Side-chain replacements in an antibody Fv against a DUF3892 protein

The target is a DUF3892 domain-containing protein from Flavobacterium.

Target sequence: MTTHYYITGVWKDNQGRITDVMLHTVNNNGTFQTRGKKNNKKDVIKLIKNGKVIKTLVWDYPGWNLGAVVTYETINNEEYLRSVKDASTKNNLDNSLQMECFLD

Starting Fv, numbered sequentially along each chain: VH: QVQLVQSGAEVKKPGASVKVSCKASGYTFTRFIYHWVRQAPGQGLEWMGYILPQIDDTKYAQNFQDRVTMTRDTSISTAYMELSRLRSDDTAVYYCAREDLYVLPEIGMDYWGQGTTVTVSS VL: DIVMSQSPSSLSASVGDRVTITCKSSQSLYDNLFGVNKLAWYQQKPGKSPKLLIYWASTRESGVPDRFSGSGSGTDFTLTISSLQPEDFATYYCQQSKGPLTFGQGTKLEIK

The predicted pose of the binder on its target:
């Protein structure tokens, strides 16, 4: 399955809910649009609804390693980002590096 | 303006310890990994280890594992490297260098401090 | 650890010359996840800190003149300066980041 985006970090509100992610674009020939950009949760969910494959990356020396597939859930008419639970695929969005001090 | 400013030169006796500071300004300190690299007189570059300040994650090169400690103080955007049980062959310039955590794939050390000369003499 | 071998260890050349420096790694530096070779080149002028020139084997860092180019893949890499300038007097290092970071021994470039 071709990956379209990677997530390396999240922003959270005071209640610990994800509001934004650090999103990296993979272009069609497998090269990267290298610098991540802050993207709000709703725009990321729209990408998933449009069939885009999004995965997390986990920092594990000496670099980033593949994490989990990102999906969404709807609970009480609210949409939330979630990672797919899989014993062979480590990590979820709540374990991503927190980005609260990230400057534009 | 992006800056990495290191503490001043040190002269130490064998057996002592040295702690070098590396203060960042002009950008978000926790967005980057901080490497420490040393260079003995007339020699090449030797990687010592890194710290990832956001989660206080460290890894050290094997030959420094039992003598080096890397720390940080995020409130003042400063990384530290402490080398203990100094020997004369630890005489070198010690550099800090940053690596952008959120550029994929990783591109390496894009900005270096000015270096700190540590002289160990008997 | 991945061993990096540079050659030559030093060379002298004239302004305007084409200069080639090679770097060989003990293991492939190709990263399957990202599709790049994890190889960088640094320039260090006397008395100064190293400066990043090339990353991913062949991509120039911002502000680096286009007379500097990198090539190669896997275990064999080359830095080329197409028309040597007086300010290019320096020592050049390759560095791998596929495993725990290691540098080549350096190549000292002297201008005649």
């Amino acid at each position: 399955m071709t990956t379209h985006y990677y997530i390396t970090g999240v922003w959270k509100d005071n209640q610990g809910r994800i509001t934004d992610v650090m999103l990296h674009t993979v272009n069609n020939n497998g090269t990267f649009q290298t610098r991540g950009k802050k993207n709000n949760k709703k725009d990321v969910i729209k990408l998933i609804k449009n069939g885009k494959v999004i995965k997390t990356l986990v920092w594990d020396y000496p670099g980033w390693n593949l994490g989990a597939v990102v999906t969404y859930e709807t609970i009480n008419n609210e949409e939330y980002l979630r990672s797919v639970k899989d014993a062979s695929t480590k990590n979820n969005l709540d374990n991503s590096l927190q980005m609260e001090c990230f400057l534009d | 303006q992006v800056q990495l400013v290191q503490s001043g030169a040190e002269v130490k006796k064998p057996g002592a310890s040295v702690k070098v500071s590396c203060k960042a300004s002009g950008y978000t300190f926790t967005r980057f990994i901080y490497h420490w690299v040393r260079q003995a007189p007339g020699q090449g570059l030797e990687w010592m280890g890194y710290i990832l300040p956001q989660i206080d994650d460290t890894k050290y090169a094997q030959n420094f594992q039992d003598r080096v400690t890397m720390t940080r103080d995020t409130s003042i955007s400063t990384a530290y490297m402490e080398l203990s049980r100094l020997r004369s062959d630890d005489t070198a310039v010690y550099y800090c260098a940053r690596e952008d955590l959120y550029v994929l794939p990783e591109i390496g050390m894009d900005y270096w401090g000015q270096g700190t000369t540590v002289t160990v003499s008997s | 650890d991945i061993v990096m071998s540079q050659s030559p260890s030093s060379l002298s050349a004239s302004v305007g010359d084409r200069v080639t420096i090679t770097c060989k790694s003990s293991q492939s530096l190709y990263d399957n996840l990202f599709g790049v070779n994890k190889l960088a080149w640094y320039q260090q002028k006397p008395g100064k800190s190293p400066k990043l020139l090339i990353y991913w084997a062949s991509t120039r860092e911002s502000g680096v003149p286009d007379r500097f180019s990198g090539s190669g893949s896997g275990t064999d890499f080359t830095l080329t300066i197409s028309s040597l300038q007086p300010e290019d007097f320096a020592t050049y290092y390759c560095q791998q980041s596929k495993g725990p970071l290691t540098f080549g021994q350096g190549t000292k470039l002297e201008i005649k």

All structures and outcomes here are predicted rather than measured, so real binding may differ.

What does heavy-chain Y102W/L104D do, given that Y102 rests against target T8, M22, W64, M99 and F102, and L104 against target H24, F32, L57 and W64? The variant underperforms the start by a wide margin in silico. It cannot be placed reliably on the target. Burying aspartate among largely nonpolar residues is plausibly costly, though the bulkier tryptophan may contribute.

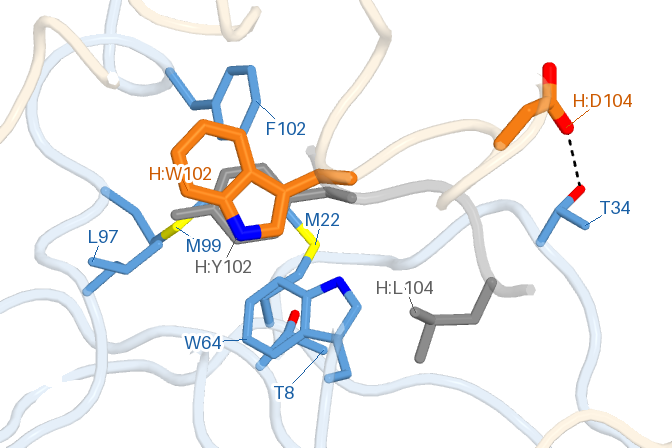
Heavy-chain Y102W/L104D, with old side chains gray, new ones orange and target residues, including M22, T34 and W64, blue. The close-ups each come from a single predicted structure, whose polar contacts are dashed; the text follows the consensus of the predictions, so the two can differ.

How does heavy-chain Q54L/Y102F fare, removing that tyrosine's hydroxyl and a glutamine that hydrogen-bonds to the backbone of target Q98? It outperforms the start and becomes the incumbent. L54 meets target M99 and E100, while the new phenylalanine trades target F102 for L97 and keeps a backbone hydrogen bond to target G36. Less polar side chains probably suit this patch, but neither replacement can be credited alone.

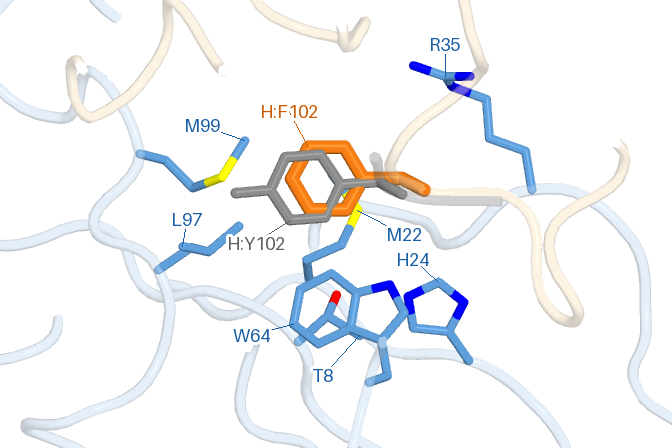
Heavy-chain Y102F among target T8, M22, W64, L97 and M99.

Heavy-chain Y50 hydrogen-bonds to target W59 and lies against both W59 and Y61, so what follows from Y50V? The variant ties with the incumbent, and tyrosine stays. Valine keeps only target Y61, and heavy-chain D57 also loses its bond to target W59, suggesting that these hydrogen bonds are dispensable here.

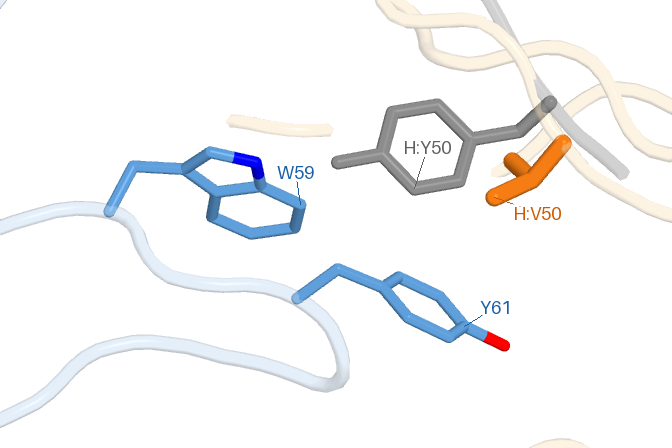
Heavy-chain Y50V beside target W59 and Y61.

What about heavy-chain D57Q/E106P, where D57 hydrogen-bonds to target W59 and E106 to the backbone of target W64? This pair outperforms the incumbent in silico and is carried forward. Q57 keeps the bond, proline only grazes target W64, and light-chain L33 gains target Y6 and L57. Shedding negative charge or stiffening CDR-H3 may outweigh the lost hydrogen bonding to target W64.

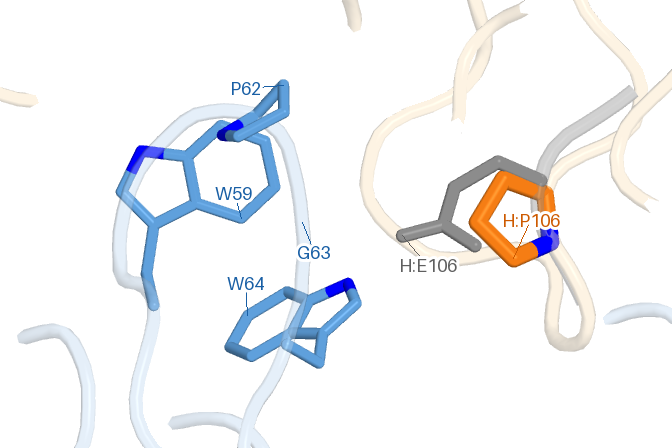
Heavy-chain E106P near target W59, P62, G63 and W64.

Does light-chain K98R matter, when the lysine only brushes target P62? The result is essentially unchanged, so lysine remains. Arginine is just as peripheral, and gains elsewhere, including a salt bridge from heavy-chain R31 to target D104, bring no evident benefit.

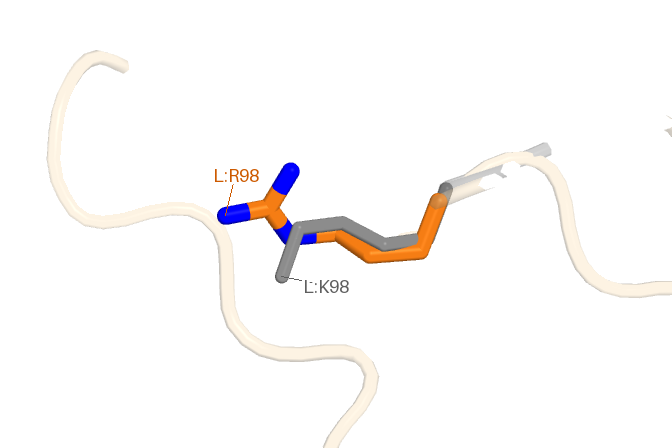
Light-chain K98R, with no target residue near enough to draw.

What happens with heavy-chain Q57L/V103A, replacing a hydrogen-bond partner of target W59 and a valine lying against target T34 and R35? It falls far below the incumbent. Leucine scarcely reaches target W59, and alanine retains target T34 but loses R35. Either loss could matter, although the earlier tolerance of lost bonds to target W59 points tentatively to the valine.

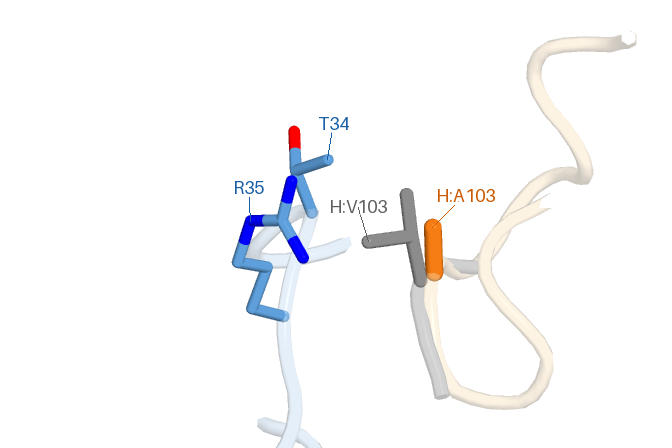
Heavy-chain V103A beside target T34 and R35.

Light-chain G99 sits at the edge of contact with target P62; what does G99N change? The variant performs about the same and is not kept. Asparagine also merely skims target P62, so its amide apparently finds no useful partner.

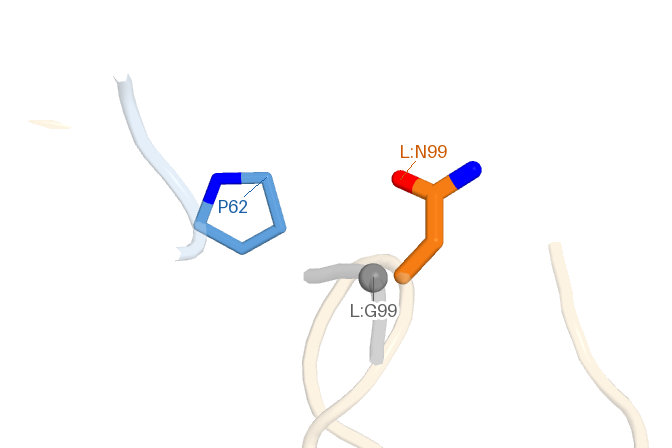
Light-chain G99N near target P62.

How does heavy-chain L104F compare, where leucine nestles against target H24, F32 and W64 and pairs its backbone with target T34? In silico, it underperforms the incumbent. The ring gains target T8 and L57 but loses F32, and a backbone bond to target Q33 appears. Contacts elsewhere with target Y6, T34 and Y61 slip, suggesting that the larger side chain shifts the surrounding fit.

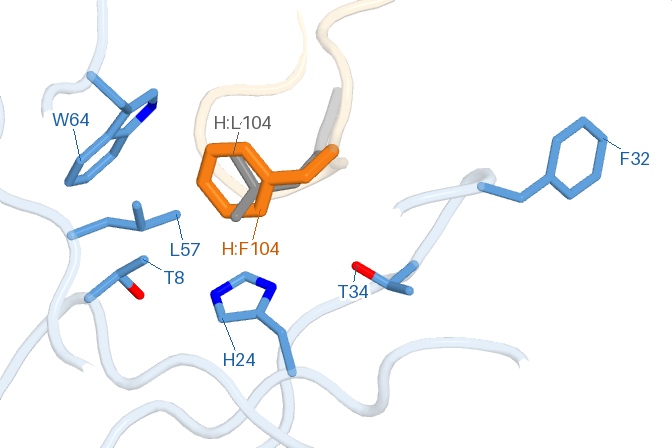
Heavy-chain L104F among target T8, H24, F32, L57 and W64.

And heavy-chain L54Y, at a leucine now touching target L97 and M99? This variant underperforms too. Tyrosine reaches target L97, Q98, C101 and F102 and bonds to the Q98 backbone, but gives up M99. Heavy-chain L101 also loses target L97, so the ring may gain its contacts at the expense of better nonpolar packing.

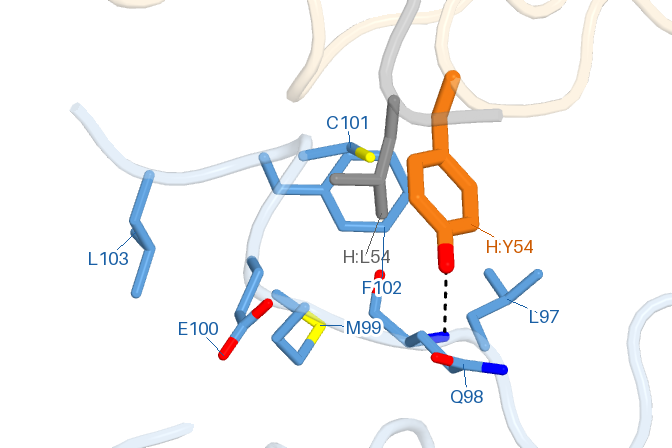
Heavy-chain L54Y along target residues L97 to L103.

What comes of heavy-chain D100E, which lengthens a side chain salt-bridged to target R35? It outperforms the incumbent in silico and takes its place. Glutamate keeps the salt bridge and now also lies against the arginine, while heavy-chain L104 gains target Y6 and L57. The extra methylene probably lets the charges pair with a more comfortable loop position.

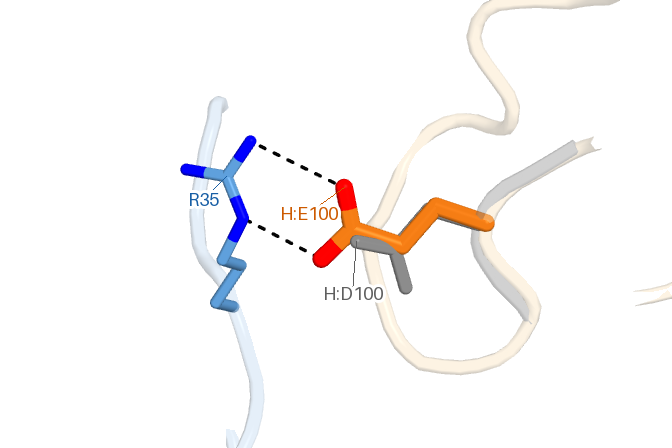
Heavy-chain D100E beside target R35.

Where does heavy-chain R31M/D56N land, with R31 touching target M99 and D56 lacking a stable contact? It draws level with the incumbent and is set aside. Methionine meets target M22 instead, and asparagine remains unengaged, which looks like an even exchange.

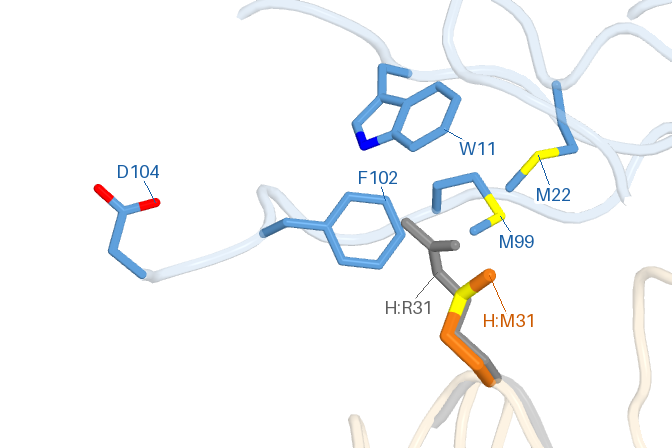
Heavy-chain R31M near target W11, M22 and M99.

What if heavy-chain L104Y, at a leucine contacting target Y6, H24, L57 and W64, accompanies light-chain G99N near target P62? The variant underperforms severely. Tyrosine lies against target F32, G63 and W64, the backbone bond to target T34 disappears, and asparagine makes no lasting contact. Since G99N alone was neutral earlier, the likely cause is a ring too large and polar for the leucine's site.

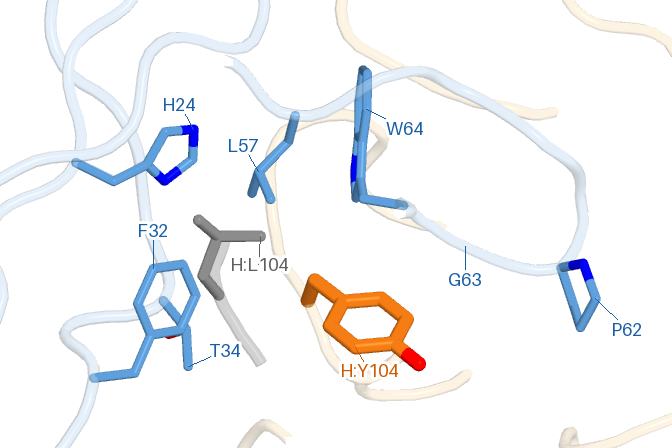
Heavy-chain L104Y among target H24, F32, T34, G63 and W64.

How does the target take heavy-chain Y50W/F102E, where Y50 engages target W59 and Y61, and F102 contacts target T8, M22, L97 and M99? The computed result is far worse than the incumbent's. Tryptophan keeps both aromatic neighbours without the hydrogen bond, whereas glutamate's packing shrinks to target M22. A charge in this nonpolar pocket is the likelier problem, though the replacements are not separated.

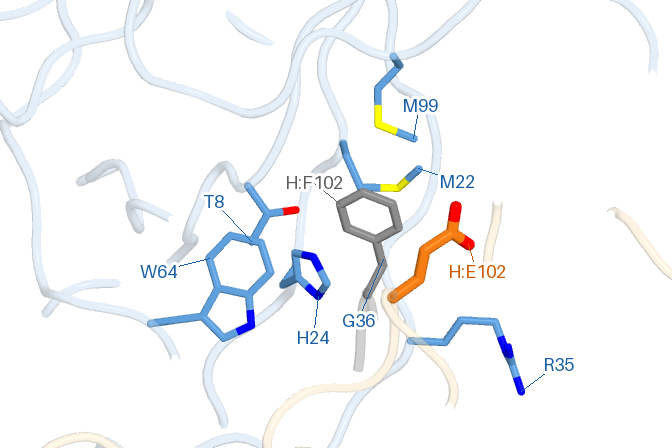
Heavy-chain F102E among target T8, M22, G36 and M99.

Heavy-chain P105 leans on target F32, and light-chain T59 has no consistent partner, so what do P105G and T59L do together? They match the incumbent, which stays. Neither new residue holds a contact, but heavy-chain L101 and V103 gain backbone bonds to target W64, perhaps offsetting the lost packing.

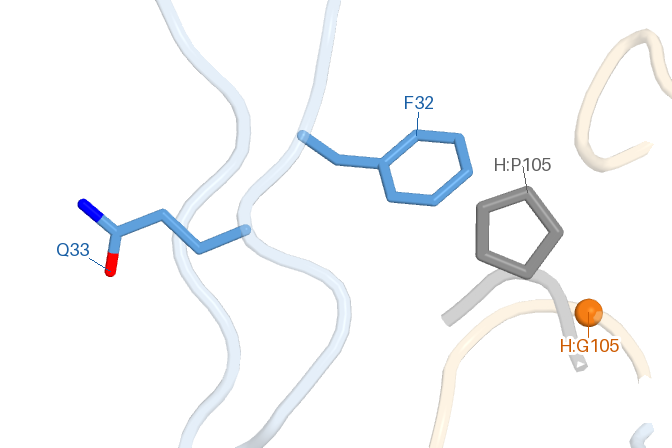
Heavy-chain P105G beside target F32 and Q33.

What is the effect of heavy-chain F102T/V103Q, changing the ring in the target's M22 pocket and the valine against target R35? The pair underperforms in silico. Threonine touches target M22 and F102 but loses T8, L97 and M99, and glutamine only skirts target Q33 to R35. Reduced nonpolar packing at both positions is a reasonable explanation.

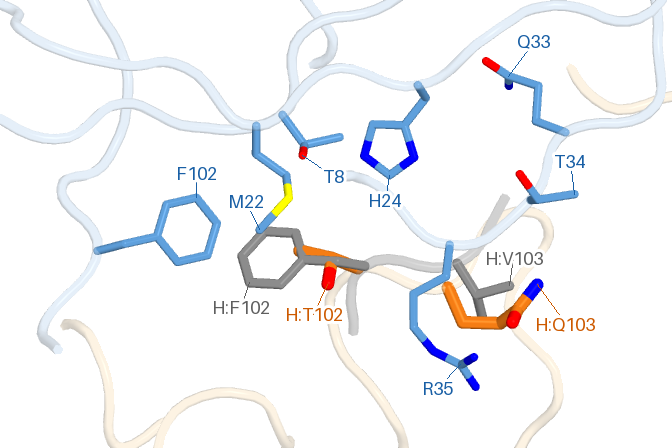
Heavy-chain F102T/V103Q near target M22, Q33, R35 and F102.

Would heavy-chain E100Y/F102S alter the outcome, replacing that same ring and the salt-bridge partner of target R35? It underperforms the incumbent heavily. Tyrosine hardly engages target R35, and serine sits loosely, without the backbone bond to target G36. The lost charge pair and the underfilled pocket probably both count.

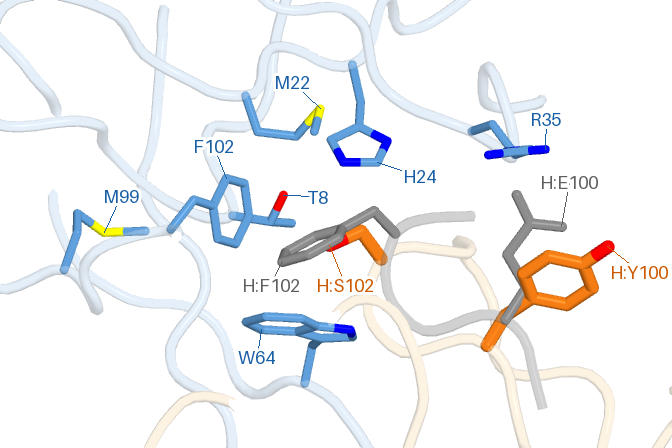
Heavy-chain E100Y/F102S near target T8, M22, R35 and W64.

What of heavy-chain T30K/F102W, which changes an unengaged threonine and enlarges the ring beside target M22, L97 and M99? The incumbent outperforms it. Lysine just brushes target L103, while tryptophan keeps target T8 and M22 but exchanges L97 and M99 for W64. The pocket may favor a smaller ring, although an effect of lysine cannot be excluded.

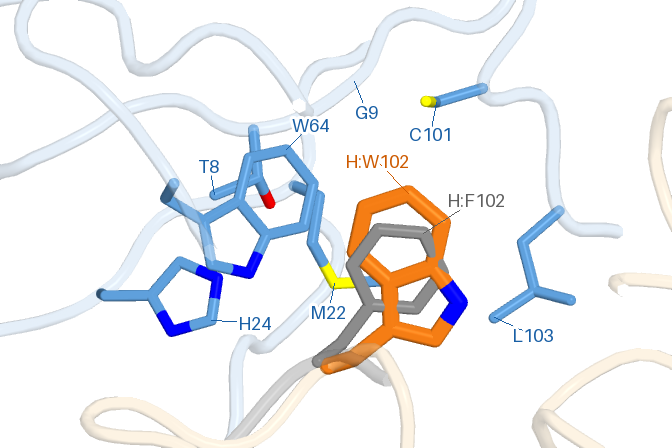
Heavy-chain F102W among target T8, M22, H24 and W64.

How does light-chain S97D/L101H perform, when both original residues graze target P62 and L101 also grazes target Y61? It comes out about even and is not adopted. Aspartate stays marginal, whereas histidine lies against target Y61 and hydrogen-bonds to it. Light-chain L33 loses target N65, but the contacts do not clearly explain the tie.

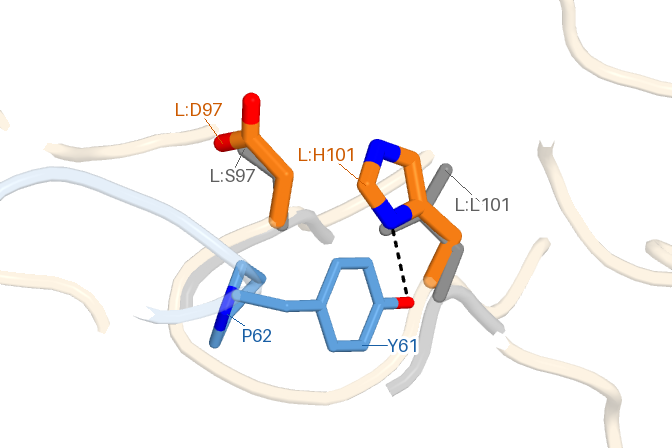
Light-chain S97D/L101H beside target Y61 and P62.

The best design overall carries heavy-chain Q54L/D57Q/D100E/Y102F/E106P and an unchanged light chain. It far outperforms the start in silico, with a confidently predicted interface.

Final Fv: VH: QVQLVQSGAEVKKPGASVKVSCKASGYTFTRFIYHWVRQAPGQGLEWMGYILPLIDQTKYAQNFQDRVTMTRDTSISTAYMELSRLRSDDTAVYYCAREELFVLPPIGMDYWGQGTTVTVSS VL: DIVMSQSPSSLSASVGDRVTITCKSSQSLYDNLFGVNKLAWYQQKPGKSPKLLIYWASTRESGVPDRFSGSGSGTDFTLTISSLQPEDFATYYCQQSKGPLTFGQGTKLEIK

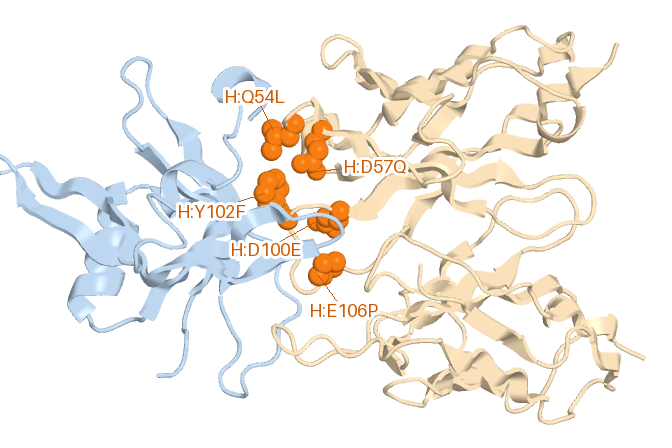
The final complex, with the target pale blue, the binder pale orange and side chains that differ from the start as orange spheres.

The predictions favor an interface centred on CDR-H3. Heavy-chain position 100 does best with glutamate against target R35, and 104 with leucine among target Y6, H24, L57 and W64. Paired replacements suggest that heavy-chain 102 prefers phenylalanine against target T8, M22, L97 and M99, and that 103 prefers valine beside target R35. Backbone hydrogen bonds to target T34 and G36 hold this loop in the model.

Around that core, the favored design has heavy-chain L54 on target L97 and M99, heavy-chain Q57 bonded to target W59, and proline at heavy-chain 106, each introduced as part of a pair. Light-chain L33 and F34 add nonpolar contacts, while the CDR-L3 replacements tried make little difference. The predictions disfavor aromatic rings at heavy-chain 104 and tyrosine at 54, along with variants that put charge at heavy-chain 102 or 104, shrink or enlarge the ring at 102, or abandon the salt bridge to target R35.